Designing a minibinder against tetratricopeptide repeat domain 32

The target is tetratricopeptide repeat domain 32 from Percomorphaceae.

Target sequence: MRRPETRLNFVWSDVISATEDKQTMEEENAQLLEHAHSEFKRQNFKEAEEMYTRFISSCLQSRGCEASHLATAYNNRGQIKYFRVDFTEAVEDYTSAIQTDSRSETPFYNRGLIHYRLGFFDDAKRDFQQALKLNPDFEDAKVSLQQTLLDQQHKINRGY

Starting binder: MSEKVKKLIKIKKEVYKELKKNIDEEDLEFLERIYDNGGYITEEERERLIEIVKKILKKLGEKYTDEEVDELVNFLANITDILFIELEL

Here is the predicted structure of the unmutated complex.
């Protein structure tokens, strides 16, 4: 029997710094975030994680960061932890992304993937359903929800 | 999160890390075939995954039940895509 979704795509949030071009701490944070994104794209995950961590710490101290940028930093740091199979820590970062900006479907989908891989099918279903509520055209979430339902039924039928 | 669940997550992480660090070429080719087949496993492939899991658990000095071995087998079959992405990185 074929597991239908063995090449689940990670989702990287693309942030275009929007509006505030103020000097000082905001400019430094924007440059730090841009650098973190660059290292993440280059797959320099150790450097990217450190830079996202510094950005997040600065945002929390100053409270001067846009919610979408902070949520993106959490989401992308969670993705780095996901690739290391640091699933508990990745879930914490995805949850922080959701708490920071609950309108993005991406961290719901990414958290659902972890729940699916751990066999927590009810938790995965809830996360994929929320991602689809936020973005009904999110094909990866739709496929992953369908796979979760199938795997849950197969687990029941096999007795494990 | 219950302590049983925390223990399972921890052992899944340790087994994955040991697999990635020390997998021999014969087992890697086997896991690559599972990856190429989309993670589906036959009963024969499940038995071989059990042997791989038990070998890793022995190296880690971990005590295990049949249920824990089954959970680890399902986990490894499920995450082969992550494994091969990371090995290429």
């Amino acid at each position: 029997m074929r597991r239908p979704e063995t090449r689940l795509n990670f989702v990287w949030s693309d942030v275009i710094s929007a509006t505030e071009d103020k000097q000082t701490m905001e400019e430094e944070n924007a440059q730090l975030l841009e650098h973190a994104h660059s290292e993440f794209k280059r797959q320099n995950f150790k450097e990217a994680e450190e830079m996202y961590t510094r950005f997040i710490s600065s945002c929390l101290q100053s409270r001067g960061c846009e919610a979408s940028h902070l949520a993106t930093a959490y989401n992308n740091r969670g993705q780095i932890k996901y690739f290391r199979v640091d699933f508990t820590e990745a879930v914490e970062d995805y949850t922080s992304a959701i708490q920071t900006d609950s309108r993005s479907e991406t961290p719901f989908y990414n958290r659902g993937l972890i729940h699916y891989r751990l066999g927590f099918f009810d938790d995965a279903k809830r996360d994929f359903q929320q991602a689809l509520k936020l973005n009904p055209d999110f094909e990866d979430a739709k496929v992953s929800l369908q796979q979760t339902l199938l795997d849950q039924q197969h687990k029941i039928n096999r007795g494990y | 999160m219950s302590e049983k669940v925390k223990k399972l997550i921890k052992i899944k992480k340790e087994v994955y890390k040991e697999l990635k660090k020390n997998i021999d070429e014969e087992d890697l080719e086997f896991l690559e075939r599972i990856y190429d087949n989309g993670g589906y496993i036959t009963e024969e492939e499940r038995e071989r995954l059990i042997e791989i899991v038990k070998k890793i658990l022995k190296k880690l000095g971990e005590k295990y039940t049949d249920e824990e071995v089954d959970e680890l087998v399902n986990f490894l079959a499920n995450i082969t895509d992550i494994l091969f992405i990371e090995l290429e990185l």

Every structure and binding effect described here is computed rather than measured.

Q: Binder R46, in helix 3, sits near the like-charged target R158, and binder I79, in helix 4, rests against target R117. Would the R46M+I79M mutant bind less well than the starting design?

A: Yes, it is predicted to bind less well. The mutant cannot be placed reliably on the target, and neither swap can be singled out. The starting design remains the parent sequence, which changes only when a mutant beats it.

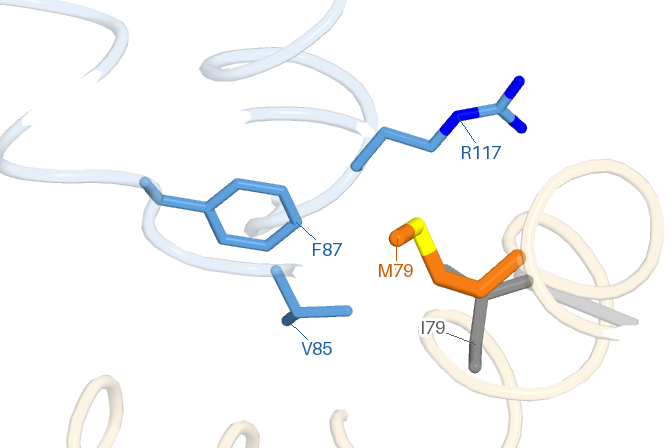
I79M near target V85, F87 and R117, with the old side chain gray, the new one orange and target residues blue. Throughout, dashed lines are the polar contacts of just the one model drawn; only those that persist from model to model count as bonds in the text.

Q: Binder Y40, in a loop, lies against target M1 and R2. Which way does affinity move with Y40D?

A: Predicted affinity stays about level, and the swap is not kept. D40 makes no lasting contact, which suggests that the ring's contacts with the target's N-terminus contribute little.

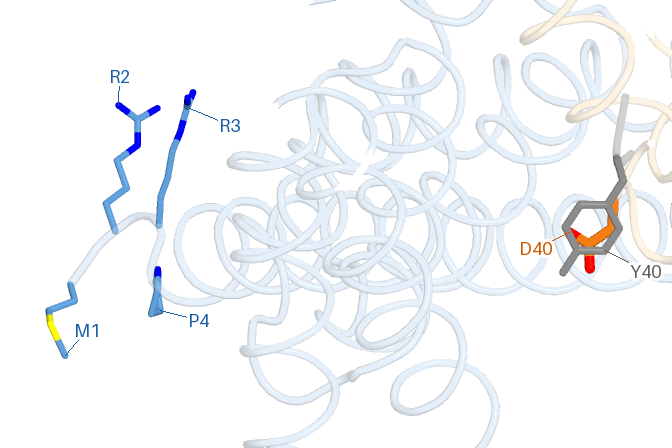
Y40D beside target M1, R2, R3 and P4.

Q: Binder I9, in helix 1, touches target L118 and F120, while the binder's loop residue G39 grazes target R3. Say we make I9Y+G39A: gain, loss or no real change?

A: A predicted loss, with no dependable binding arrangement. Tyrosine may be too bulky here, or the loop may need glycine, but the pair cannot tell these apart.

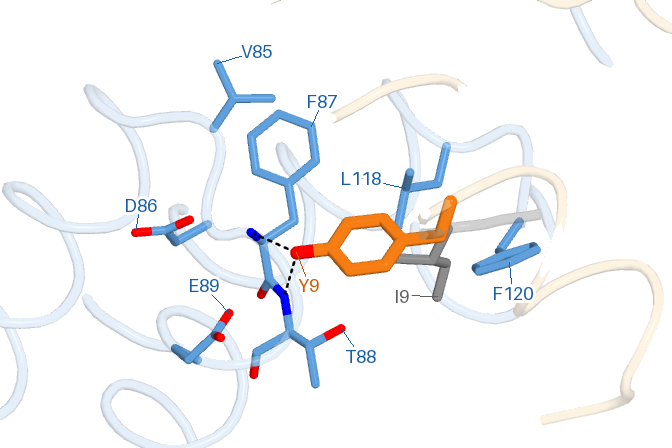
I9Y among target residues including F87, T88, L118 and F120.

Q: Binder I82, in helix 4, nestles against target Y82 and R117. Is I82A a gain, a loss or neutral for binding?

A: A computed loss. The mutant's placement becomes uncertain, probably because alanine is too small to cover the target's tyrosine ring and the nonpolar stem of its arginine.

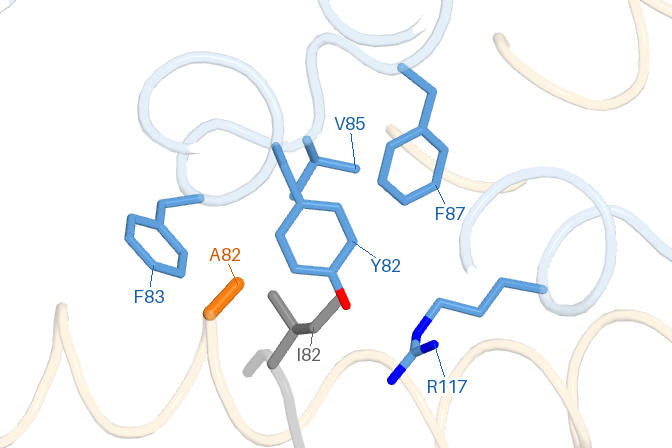
I82A with target Y82, F83, V85, F87 and R117.

Q: Binder I9 contacts target L118 and F120. Would I9V bind less well than the parent sequence?

A: No, it is predicted to bind better, and I9V is carried forward. V9 reaches both target residues with one carbon fewer, so a compact hydrophobic side chain may fit this patch more comfortably.

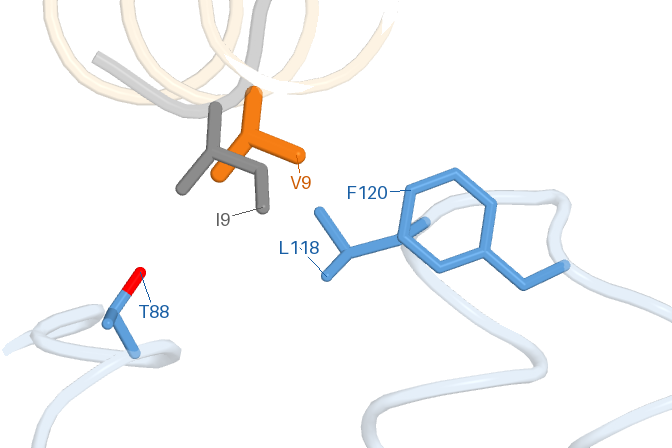
I9V next to target T88, L118 and F120.

Q: Binder G38 sits in a loop without a stable target contact. In which direction does G38P move affinity?

A: Downward, in the prediction. P38 has no stable partner either, so contacts do not explain the drop. Proline may restrict a backbone that needs glycine's freedom.

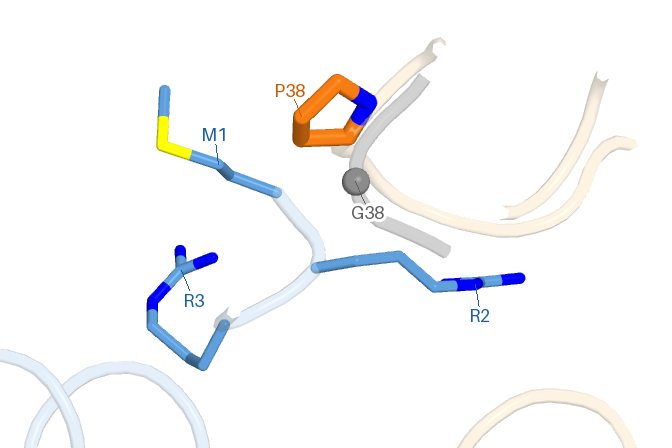
G38P with target M1, R2 and R3.

Q: Binder I34, in helix 2, has no regular target partner. Binder N78, in helix 4, touches target Y116 and R117, and its backbone hydrogen-bonds to R117. Suppose we introduce I34V+N78S: does binding gain, lose or hold?

A: It is predicted to lose. V34 still lacks a partner and S78 keeps those contacts, but the binder shifts. Binder Y40 meets target V143 and binder D81 hydrogen-bonds to target Y82, while binder V9 and I82 let go of target F120 and R117, respectively. That lost packing may be the cost, and either swap could cause it.

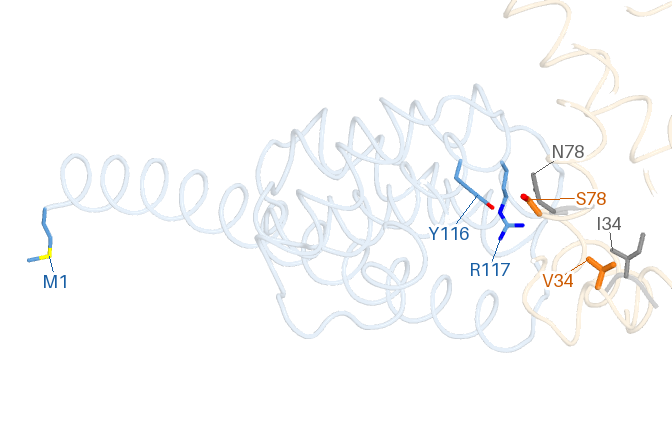
I34V+N78S with target M1, Y116 and R117.

Q: In the current parent sequence, loop residue G39 makes no persistent target contact. Should G39D be labelled gain, loss or neutral?

A: A modelled loss. D39 finds no steady partner, and the binder sits differently. Glycine may help shape this loop, which would also fit the mutant containing G39A.

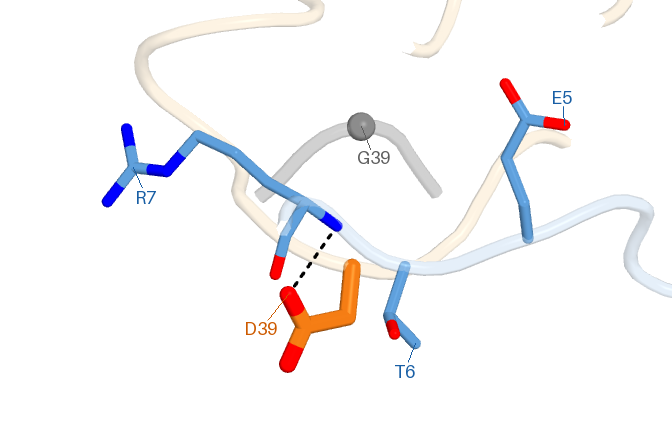
G39D near target E5, T6 and R7, with the old binder overlaid on the new pose.

Q: Binder Y40 now lacks a consistent contact, and binder E67, in helix 4, leans on target Y160. Would Y40L+E67L bind less well than the parent sequence?

A: Yes, predicted binding is far weaker, and no trustworthy placement emerges. The earlier tolerance of Y40D casts suspicion on E67L, but leucine at position 40 could do its own harm.

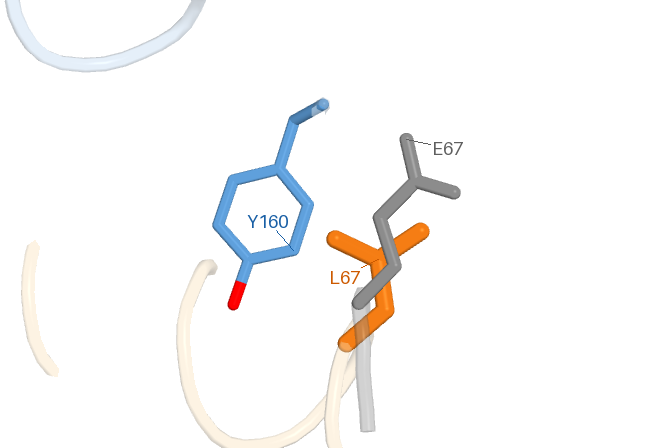
E67L beside target Y160.

Q: Binder F75, in helix 4, presses against target F87. Where does affinity go with F75H?

A: Predicted affinity falls steeply, and the binder's position becomes unclear. The target's phenyl ring probably needs a nonpolar partner, a role that the smaller, more polar histidine fills poorly.

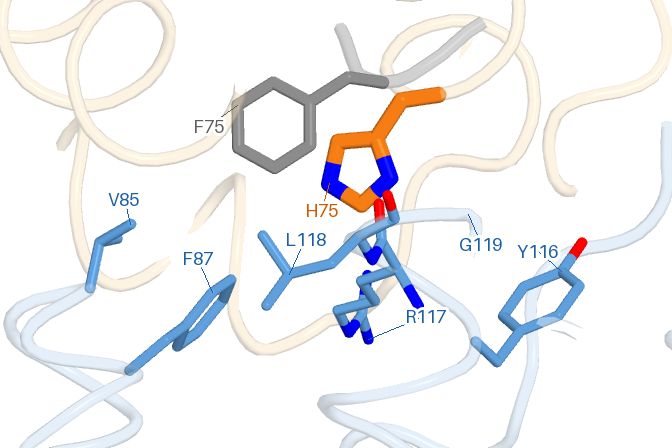
F75H overlaid on the earlier design's pose, near target residues including V85, F87 and L118.

Q: Binder R46 still lies close to target R158, positive beside positive. Say we reverse the charge with R46E: gain, loss or no real change?

A: A predicted loss. E46 forms no stable salt bridge, although binder I82 picks up target F87 and binder L89 picks up target Q43. These contacts do not account for the result, but they show that nearby like charges are no guarantee that a reversal will pair up.

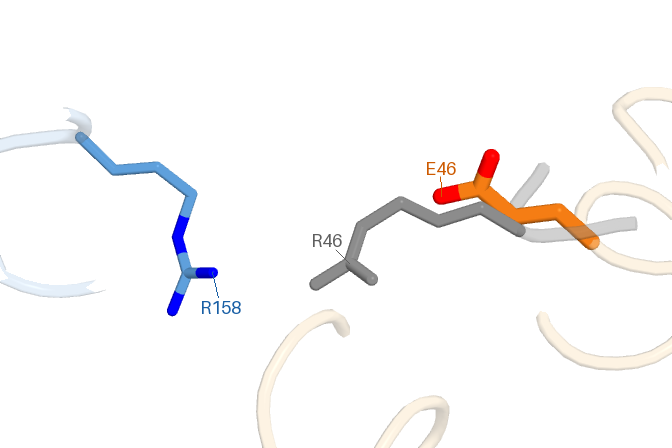
R46E with target R158.

Q: Binder K12, in helix 1, hydrogen-bonds to the backbone of target L118. Does K12A count as gain, loss or neutral?

A: A computed loss. A12 cannot make the bond, and the binder moves. Its F75 reaches target V85, while its V9, R46 and E67 part from target F120, R158 and Y160, respectively. The lysine seems to help hold the binder in register.

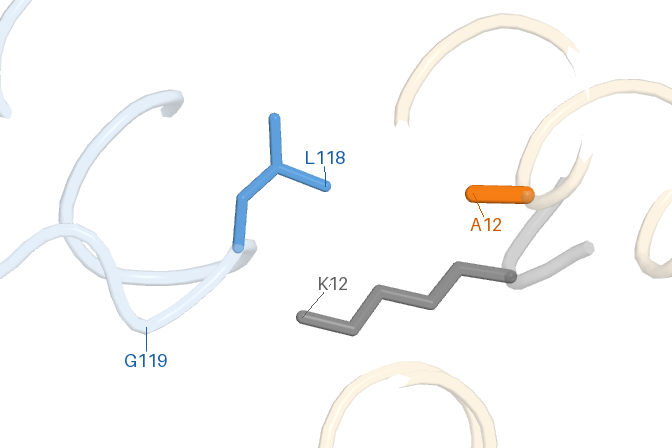
K12A near target L118 and G119.

Q: Binder V5, in helix 1, rests on target F120. Would V5K weaken binding relative to the parent sequence?

A: No, predicted binding improves, and V5K joins I9V in the parent sequence. K5 still lies against F120 and adds a salt bridge to target D123. Lysine likely suits this spot because its hydrocarbon stem covers the ring while its charged tip reaches the acid.

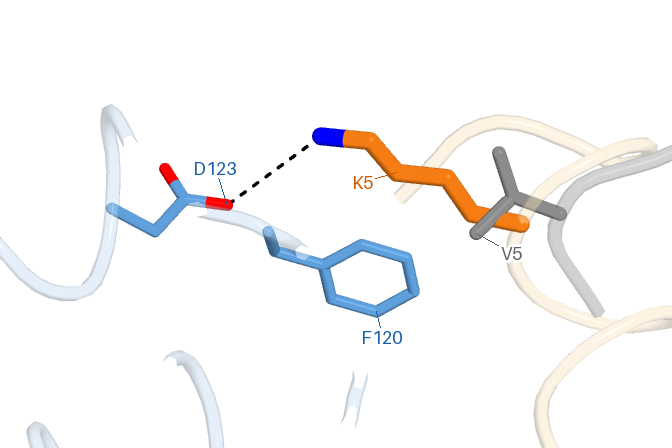
V5K with target F120 and D123.

Q: Binder K12 retains its hydrogen bond to the backbone of target L118. Which way does K12E send affinity?

A: Downward, by prediction. E12 only brushes L118, while binder R46 settles against target R158. Like alanine, charged glutamate has no side-chain donor for a backbone carbonyl, which plausibly explains both losses.

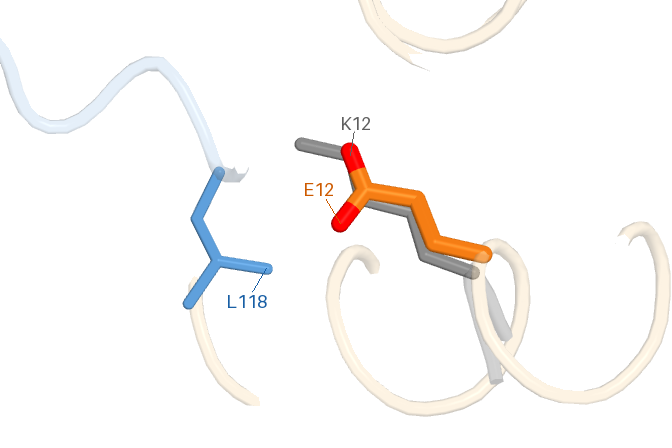
K12E beside target L118.

Q: Binder Y16, in helix 1, covers target V85, and binder D66, in helix 4, just skims target Y160. If we build Y16H+D66S, is there a gain, a loss or little change?

A: A modelled loss. H16 and S66 make much the same contacts, but binder I79 loses its hold on target F87 and R117. The harm may therefore be indirect, and it cannot be assigned to one swap.

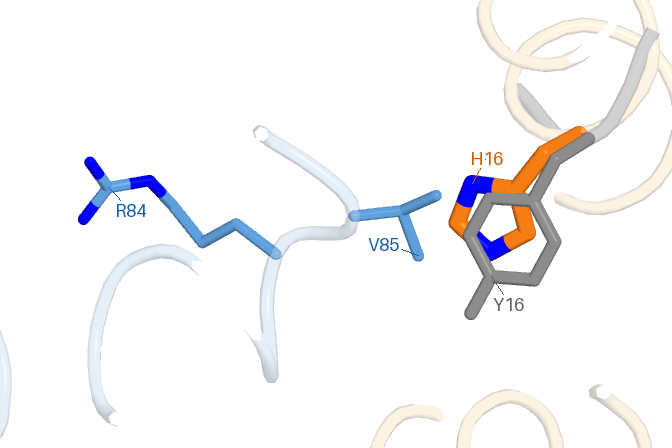
Y16H near target R84 and V85.

Q: Binder E3, early in helix 1, has no lasting target contact, and binder E71, in helix 4, forms a salt bridge with target K155. Is E3P+E71D gain, loss or neutral?

A: A large predicted gain, and both swaps enter the parent sequence. P3 has no steady partner, and D71 trades the salt bridge for a faint touch on target L118 and G119. Binder L8 now meets target F120, and binder R46 rests against target R158. Proline may suit the helix's first turn, or the shorter acid may allow closer seating, but neither swap is tested alone.

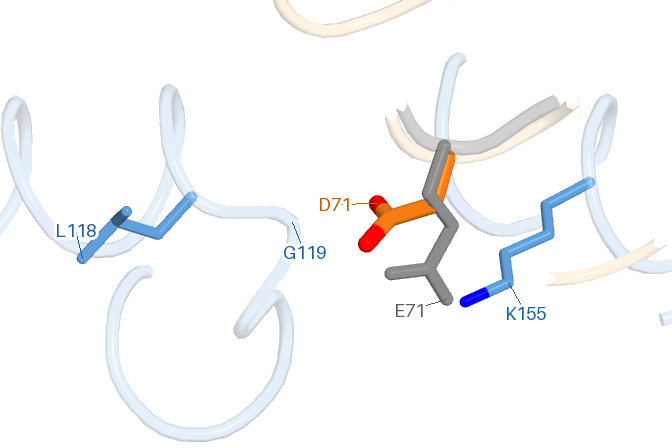
E71D with target L118, G119 and K155.

Q: Binder N78 now lies against target R117 and hydrogen-bonds with it both through its own backbone and to the arginine's backbone. Would N78S alone bind less well than the parent sequence?

A: Yes, it is predicted to bind far less well. S78 keeps only the bond from its own backbone, and binder Y40 loses a hydrogen bond to target Q147. Serine probably lacks the reach to engage R117 fully with the binder seated this way, which would also fit the shift with I34V+N78S.

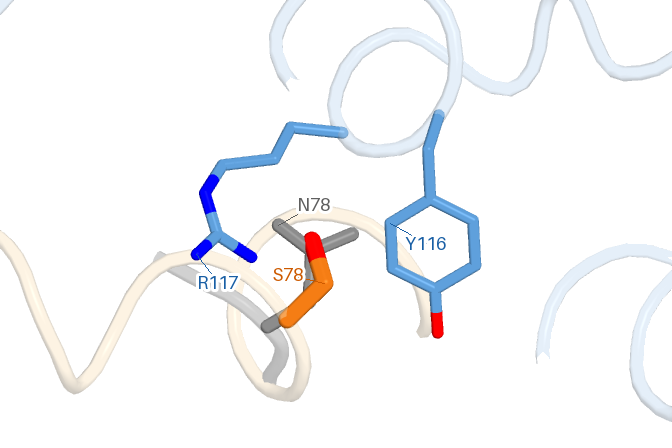
N78S beside target Y116 and R117.

Q: In helix 4, binder I79 contacts target F87, while binder L87 has no regular partner. How does affinity move with I79V+L87Y?

A: Computed affinity goes down. V79 touches target R117 instead, and binder Y87 finds no stable contact. Binder I82 and I85 gain target F87 and F83, respectively. Poorer filling at position 79 is a possible cause, though the swaps are not separated.

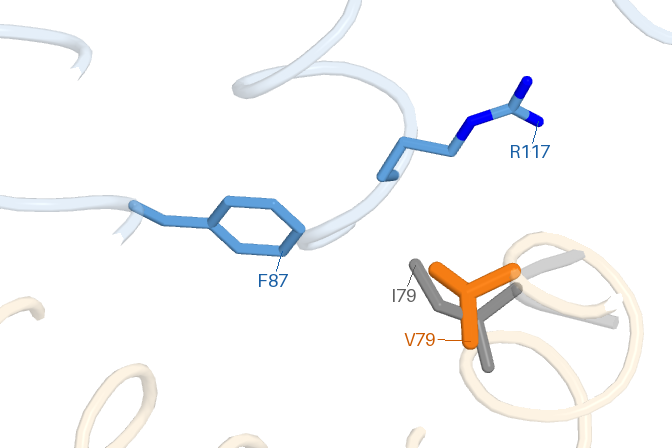
I79V with target F87 and R117.

The best design overall carries E3P+V5K+I9V+E71D. It has a confidently modelled interface and is predicted to bind far better than the start.

Final binder: MSPKKKKLVKIKKEVYKELKKNIDEEDLEFLERIYDNGGYITEEERERLIEIVKKILKKLGEKYTDEEVDDLVNFLANITDILFIELEL

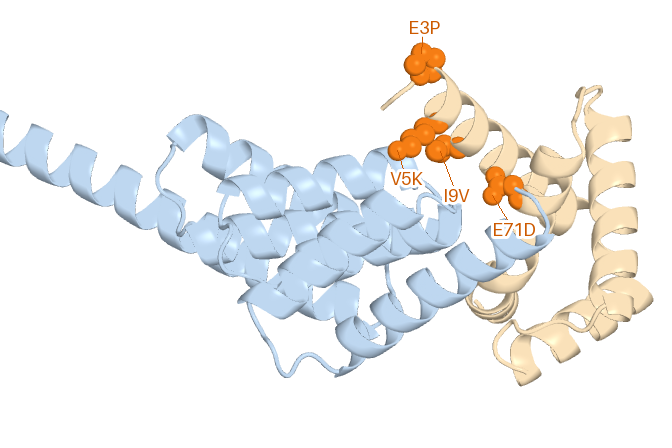
The final complex, with the target pale blue, the binder pale orange and the side chains changed by E3P+V5K+I9V+E71D as orange spheres.

Against this target, the predictions favor hydrophobic packing from binder helices 1 and 4, secured by hydrogen bonds to the target's backbone. In helix 1, that means a compact V9 against target L118 and F120, L8 on that same ring, K5 spanning target F120 and D123, and a long donor at position 12 for the backbone of target L118. Binder Y16 covers target V85.

In helix 4, they favor a nonpolar ring at 75 against target F87, asparagine at 78 for target R117, and a substantial hydrophobic side chain at 82 against target Y82, F83 and R117. Support for binder P3, Y16, E67, D71 and I79 comes from paired swaps. Binder K13, D70 and D81 form salt bridges with target D86, R158 and R117, respectively, though their worth is untested.

The predictions argue against shrinking binder N78 or I82, making F75 more polar, removing the donor at K12, replacing the loop glycines G38 and G39, or reversing R46 merely because a like charge lies nearby.